Engineer: The surface this antibody Fv covers is mostly beta strand, with neighbouring loops and a little helix, on a TusA-related sulfurtransferase from Bacillota.

The target is: MAKIDVRGMSCPQPILMTKNAIKSNPQSIEVLVDDNTAKNNVSRFLKNSGYQLTIEDMDEEYLIRAKK

The starting binder is: VH: EVQLVESGGGLVQPGGSLRLSCAASGFTISSSDDNWVRQAPGKGLEWVGEIVNEAGDSTTHYAESVKGRFTISRDDSKNSLYLQMNSLKTEDTAVYYCARIPWFPRRRSSGDYNKDPWGQGTTVTVSS VL: DIVMTQTPLSLSVTPGQPASISCKSSQSLLNIISSRFINWVLQKPGQSPQRLIYETSKRDSGVPDRFSGSGSGTDFTLKISRVEAEDVGVYYCMQVFSLPTFGQGTKLEIK

Analyst: Every structure and binding outcome here is predicted rather than measured. HC and LC mark the binder's heavy and light chains, each numbered sequentially. Each candidate is compared with the template, the best design so far.

Engineer: The first candidate has HC R107I, LC I33L and LC S34D. The original residues respectively graze target M58, rest against M9 and graze D5. Is it better, worse or the same?

Analyst: Worse, by prediction, with no reliable placement on the target. An aspartate near target D5 could be repelled, but the three effects can't be separated.

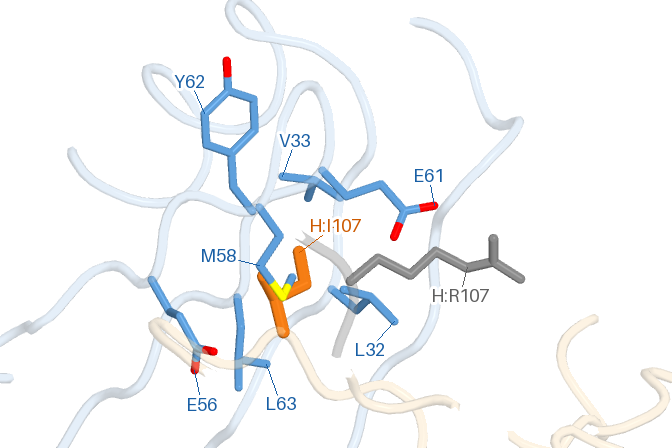
HC R107I is overlaid on the earlier pose near target E56, M58 and E61, with the old side chain gray, the new orange and target residues blue. These views use one predicted model apiece and draw its polar contacts as dashes; some don't hold up in repeat predictions, and the text doesn't count them.

Engineer: HC W103, in CDR-H3, lies against target K3, D5 and L32 and hydrogen-bonds to E30. Which way does binding move with W103Y?

Analyst: Sharply downward in the prediction, and the pose becomes uncertain. Tyrosine is aromatic too, but probably can't reproduce both the indole's broad face and its hydrogen-bond geometry.

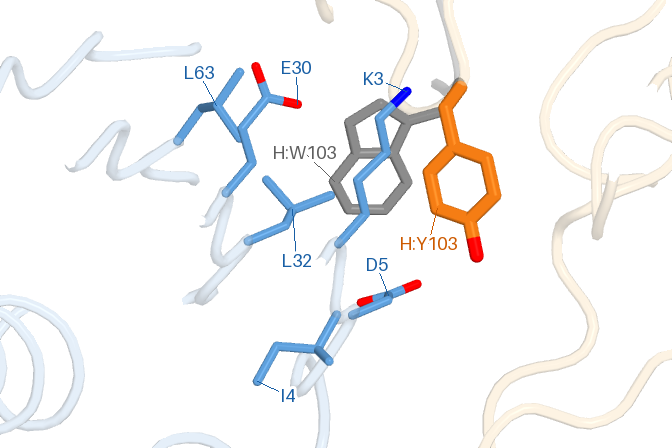
HC W103Y is shown with target K3, D5, E30 and L32.

Engineer: HC S109 just brushes target D59. How would you describe the impact of S109Y?

Analyst: Negligible, most likely, so the template stays. The modelled tyrosine finds no lasting partner, which suggests it lies outside the useful interface. Elsewhere, HC D57 loses its packing against target K67.

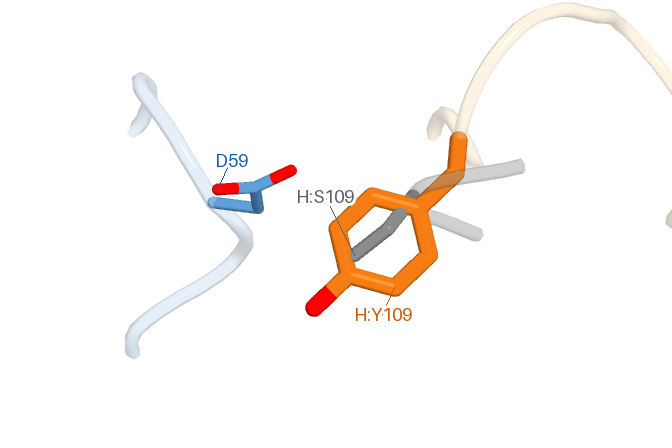
HC S109Y appears beside target D59, with the old binder overlaid on the new pose.

Engineer: HC N53 grazes target R65, and HC D57 lies against target K67 in a salt bridge. How does HC N53Q with D57L and W103Y compare with the template?

Analyst: Far worse, as predicted, with no dependable pose. W103Y alone causes a large drop, so this says little about the other two.

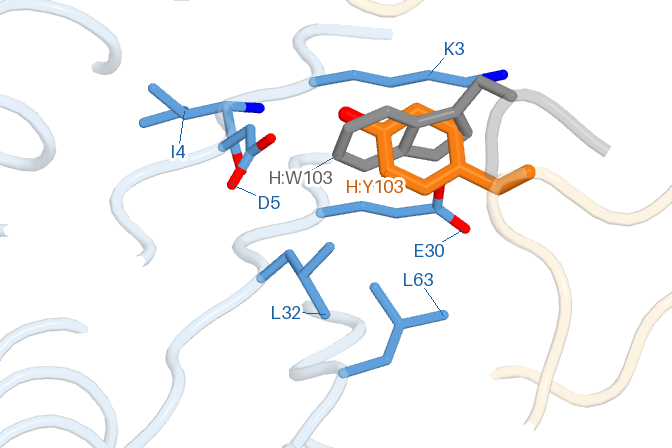
HC W103Y is drawn among target K3, E30 and L32.

Engineer: HC R106 forms a salt bridge with target E56 and touches M58, close to the like-charged R65. Where does binding go with HC R106K plus D57L?

Analyst: Downward, the prediction says, and the contacts are unresolved. Leucine can't form a salt bridge, and lysine may lack arginine's reach. Either could be responsible.

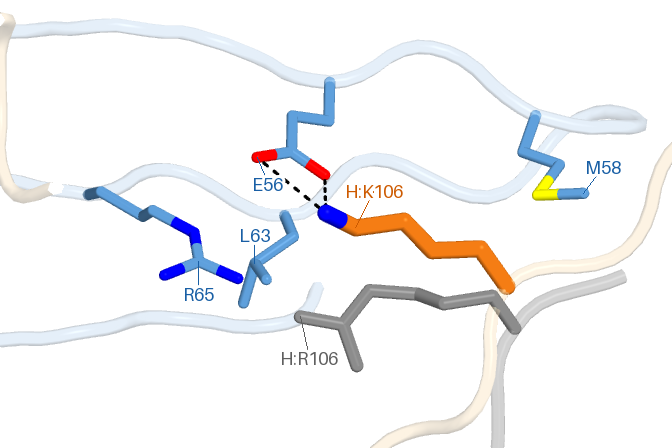
HC R106K is shown with target E56, M58 and R65.

Engineer: HC D33 pairs with target R65, while LC K58 sits near the like-charged target R7. What is the impact of HC D33Q, HC R106K and LC K58Y?

Analyst: Negative, most likely, and no clear pose is predicted. Disturbing the salt bridges may outweigh any relief from repulsion.

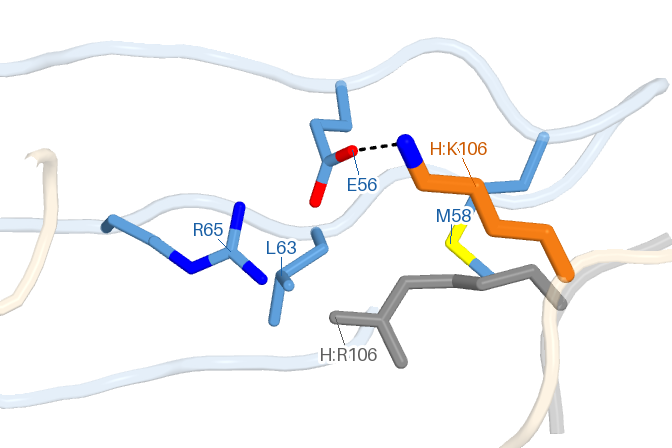
HC R106K appears near target E56, L63 and R65.

Engineer: Take HC W103L, LC S34R and LC S98D. The two serines lightly touch target D5 and K3, respectively. Better, worse or the same?

Analyst: Predicted to be far worse, without a settled pose. The new charges look complementary, but leucine lacks the indole's area and hydrogen-bond donor, making it the main suspect.

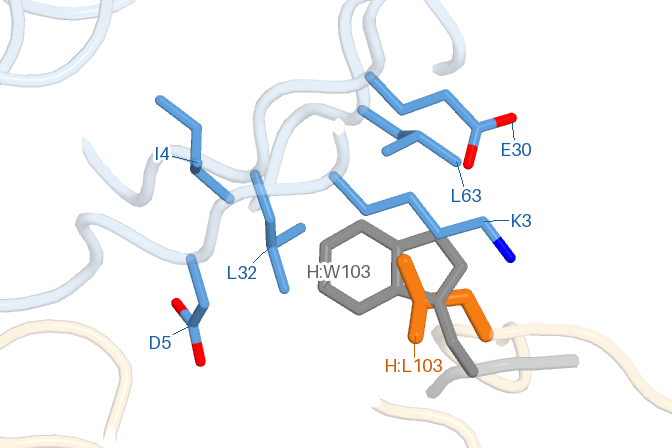
HC W103L is shown with target K3, E30 and L32.

Engineer: HC F104 nestles against target L32, M58 and L63, and LC V96 makes a backbone hydrogen bond to target K3. Which way do HC F104W, HC S109R and LC V96D move binding?

Analyst: Downward, as computed, with no trustworthy contacts. Tryptophan may crowd that hydrophobic patch, though the added charges could also contribute.

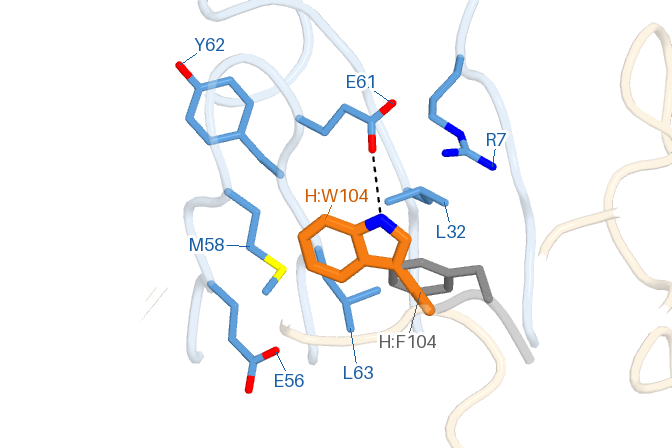
HC F104W is drawn with target L32, M58 and L63.

Engineer: HC V52 skims target R65. LC N31 hydrogen-bonds to target K3's backbone and touches I4. What is the effect of HC V52E, HC W103Y and LC N31W?

Analyst: Strongly negative, most likely, with an uncertain predicted pose. W103Y could account for that, masking whatever the others do.

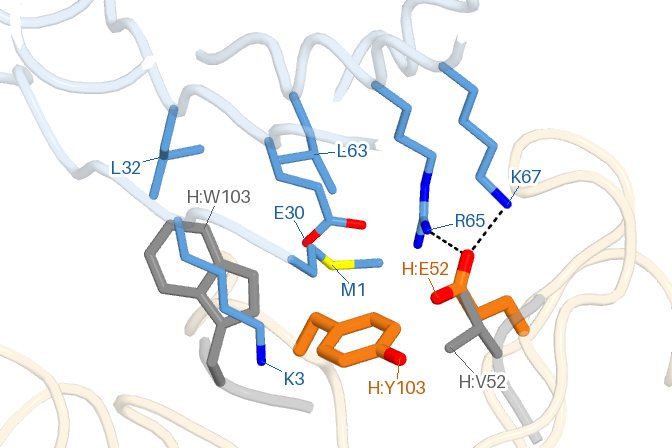
HC W103Y and V52E are shown with target K3, E30, L32 and R65.

Engineer: How does HC W103Y with R106H and S109Y compare? Those positions face target E30, E56 and D59, respectively.

Analyst: Far worse in the prediction, and the binder can't be placed reliably. Losing the tryptophan is again a sufficient explanation, and the other mutations don't rescue it.

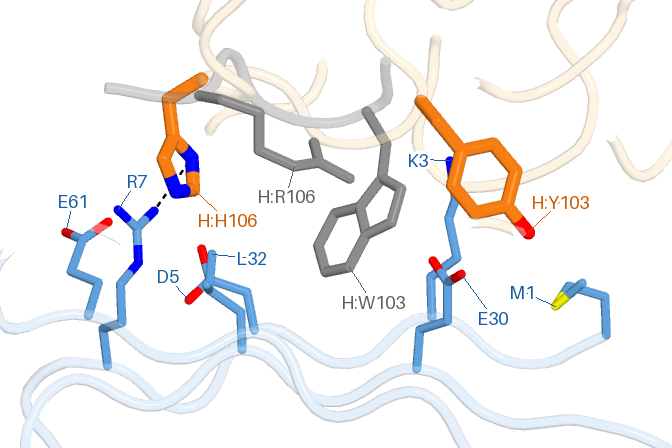
HC W103Y and R106H appear with target K3, D5, E30 and L32.

Engineer: HC A55 grazes target T54, and LC I33 rests on target M9. Where does binding go with HC A55N and LC I33Y?

Analyst: It is predicted to stay about flat, so neither is kept. The tyrosine reaches target M17 as well as M9, while the asparagine still only grazes T54. HC N53 gains a backbone hydrogen bond to target R65, and HC D57 loses its packing against target K67. The changes may offset each other.

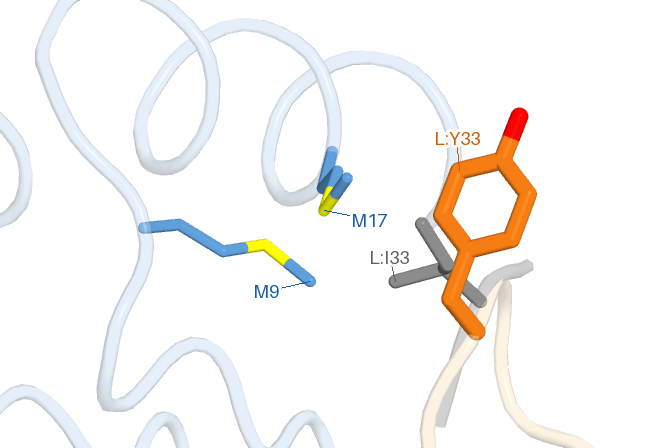
LC I33Y is shown with target M9 and M17.

Engineer: In CDR-L1, LC I32 leans on target M17, while LC S34 and F37 brush target D5 and K3. How would you describe I32T, S34G and F37S together?

Analyst: Positive, most likely, and this becomes the template. The modelled threonine hydrogen-bonds to target D5's backbone and touches M9 and M17; the other two make no lasting contact. HC A55 now meets target E56, LC I33 meets target D5, and LC S98 bonds to target M1's backbone. HC D57's packing and LC V96's hydrogen bond are lost. Smaller side chains may let the binder settle differently, but this candidate doesn't isolate a cause.

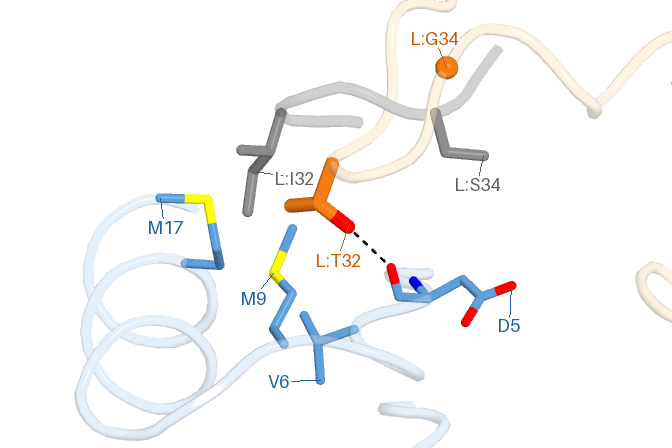
LC I32T and S34G appear with target D5, M9 and M17, the old binder overlaid on the new pose.

Engineer: In this template LC L99 lies against target M1, and HC R106 still pairs with target E56. Is HC R106S with LC L99V better, worse or the same?

Analyst: Far worse, by prediction, with no clear pose. Serine can't supply the salt bridge, and valine may fall short of target M1.

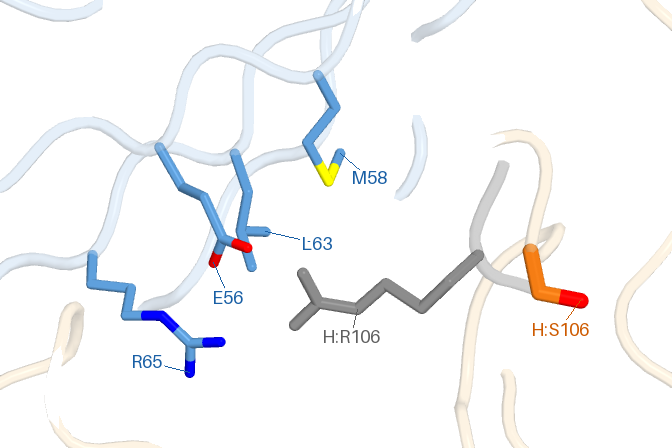
HC R106S is drawn with target E56, M58 and R65.

Engineer: HC T59, in CDR-H2, only skims target K67. Which direction does binding move with T59W?

Analyst: Steeply downward in the prediction. The large ring may not be accommodated in this template, but there are no reliable contacts to show why.

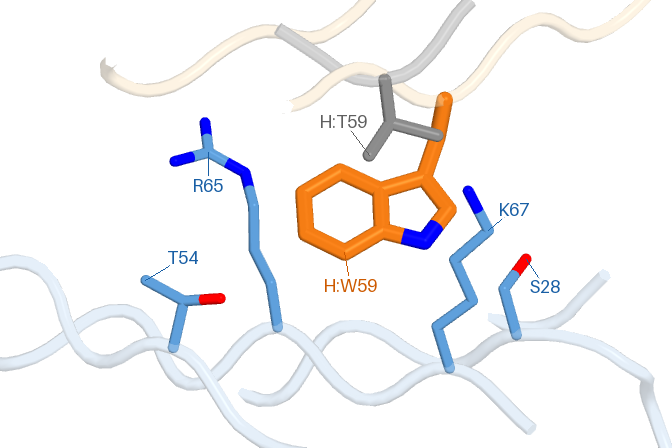
HC T59W is shown with target T54, R65 and K67.

Engineer: HC D57 now just brushes target T54 and K67, and LC V96 brushes target K3. What is the impact of HC D57N with LC V96E?

Analyst: Strongly negative, most likely, and the predicted pose is unresolved. Such light contacts don't explain so large a loss.

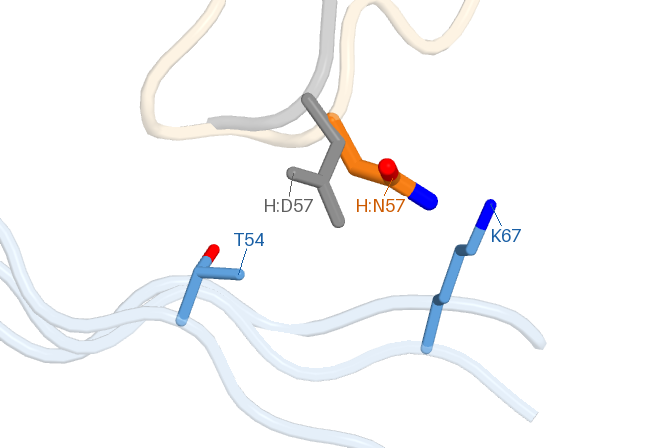
HC D57N appears beside target T54 and K67.

Engineer: LC T32 bonds to target D5's backbone and touches M9 and M17. How does the reversal, T32I, compare?

Analyst: Better, as predicted, and it becomes the template. Isoleucine gives up the hydrogen bond but keeps both methionines, which probably prefer a nonpolar neighbour. HC E50 also comes near the like-charged target E30. The earlier gain therefore seems to come from LC S34G, F37S or both.

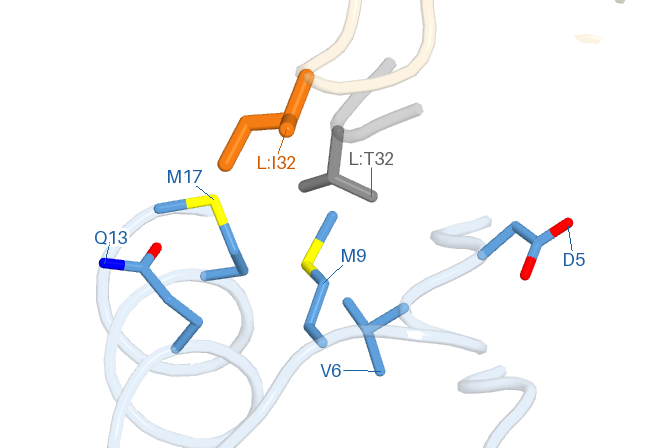
LC T32I is shown with target D5, M9 and M17.

Engineer: HC T59 now hydrogen-bonds to target K67, and HC D34 has no stable target contact. Where does binding go with HC D34M plus T59W?

Analyst: Upward in the prediction, and both are carried forward. The tryptophan spreads across target Q52, L53, T54, R65, A66 and K67, plausibly burying more strand surface, although HC D33 now sits near the like-charged target E30. T59W alone does badly on the previous template, so its value seems to depend on context. HC M34 may help indirectly, but LC residue 32 differs too.

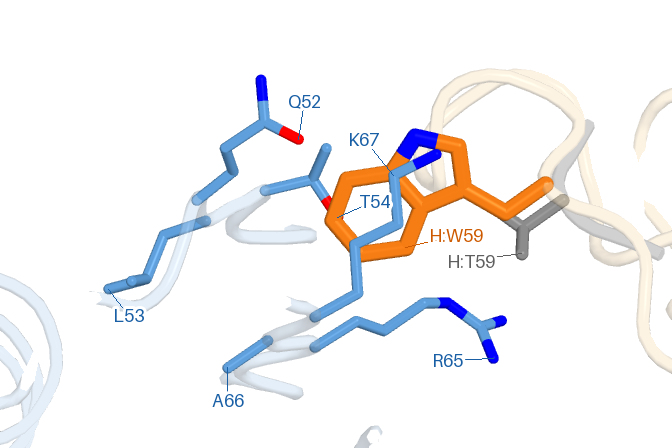
HC T59W is drawn with target Q52, L53, T54, R65, A66 and K67.

Engineer: HC R106 keeps its salt bridge to target E56, near R65. How would you describe R106H alone?

Analyst: Strongly negative, most likely. The modelled histidine touches target M58, and HC W103 gains contact with target D5, but the salt bridge is gone. A shorter, mostly neutral side chain apparently can't replace arginine.

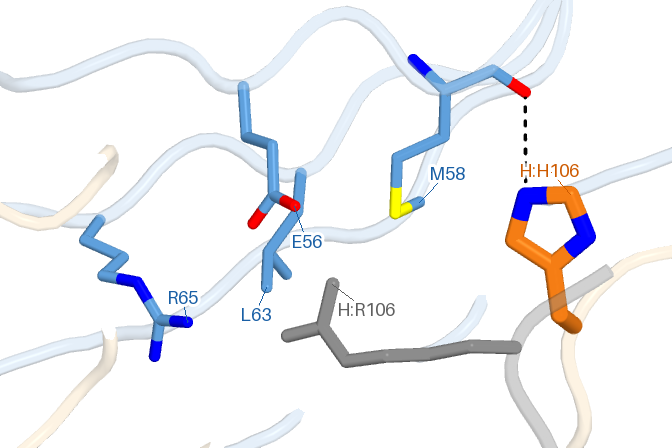
HC R106H is shown with target E56, M58 and R65.

Engineer: Which design is best overall?

Analyst: The one carrying HC D34M, HC T59W, LC S34G and LC F37S. It is predicted to bind far better than the start, with a confidently modelled interface.

Its sequence is: VH: EVQLVESGGGLVQPGGSLRLSCAASGFTISSSDMNWVRQAPGKGLEWVGEIVNEAGDSWTHYAESVKGRFTISRDDSKNSLYLQMNSLKTEDTAVYYCARIPWFPRRRSSGDYNKDPWGQGTTVTVSS VL: DIVMTQTPLSLSVTPGQPASISCKSSQSLLNIIGSRSINWVLQKPGQSPQRLIYETSKRDSGVPDRFSGSGSGTDFTLKISRVEAEDVGVYYCMQVFSLPTFGQGTKLEIK

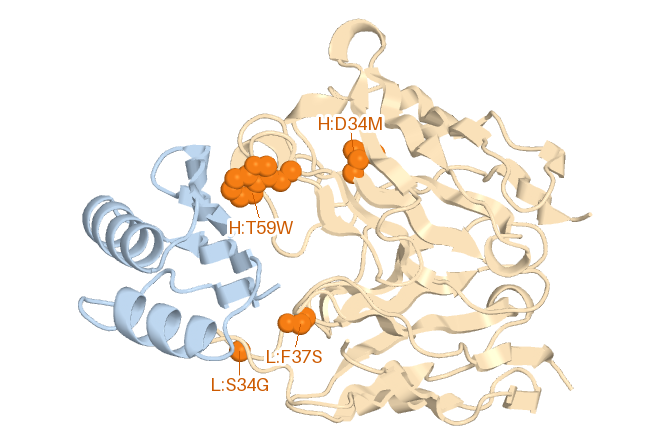
The final complex shows the target in pale blue, the binder in pale orange and side chains that differ from the start as orange spheres.

Engineer: What does this target want from a binder?

Analyst: The predictions favor a CDR-H3 core of tryptophan at HC 103, covering target K3, I4 and L32 and bonding to E30, and arginine at HC 106, pairing with target E56. Single mutations support both. Phenylalanine at HC 104 on the hydrophobic patch and aspartate at HC 33 opposite target R65 also look useful, though they change only in combinations.

Around that core, the predictions favor nonpolar isoleucine at LC 32 against target M9 and M17, and small residues at LC 34 and 37, taken as a pair. LC S98 and L99 hold the target's N-terminus. Tryptophan at HC 59 covers the strands, but is favored only in the design that also has HC M34 and LC I32.

They argue against shrinking HC 103, removing the charge at HC 106, and assuming that a lightly touching position is free to change.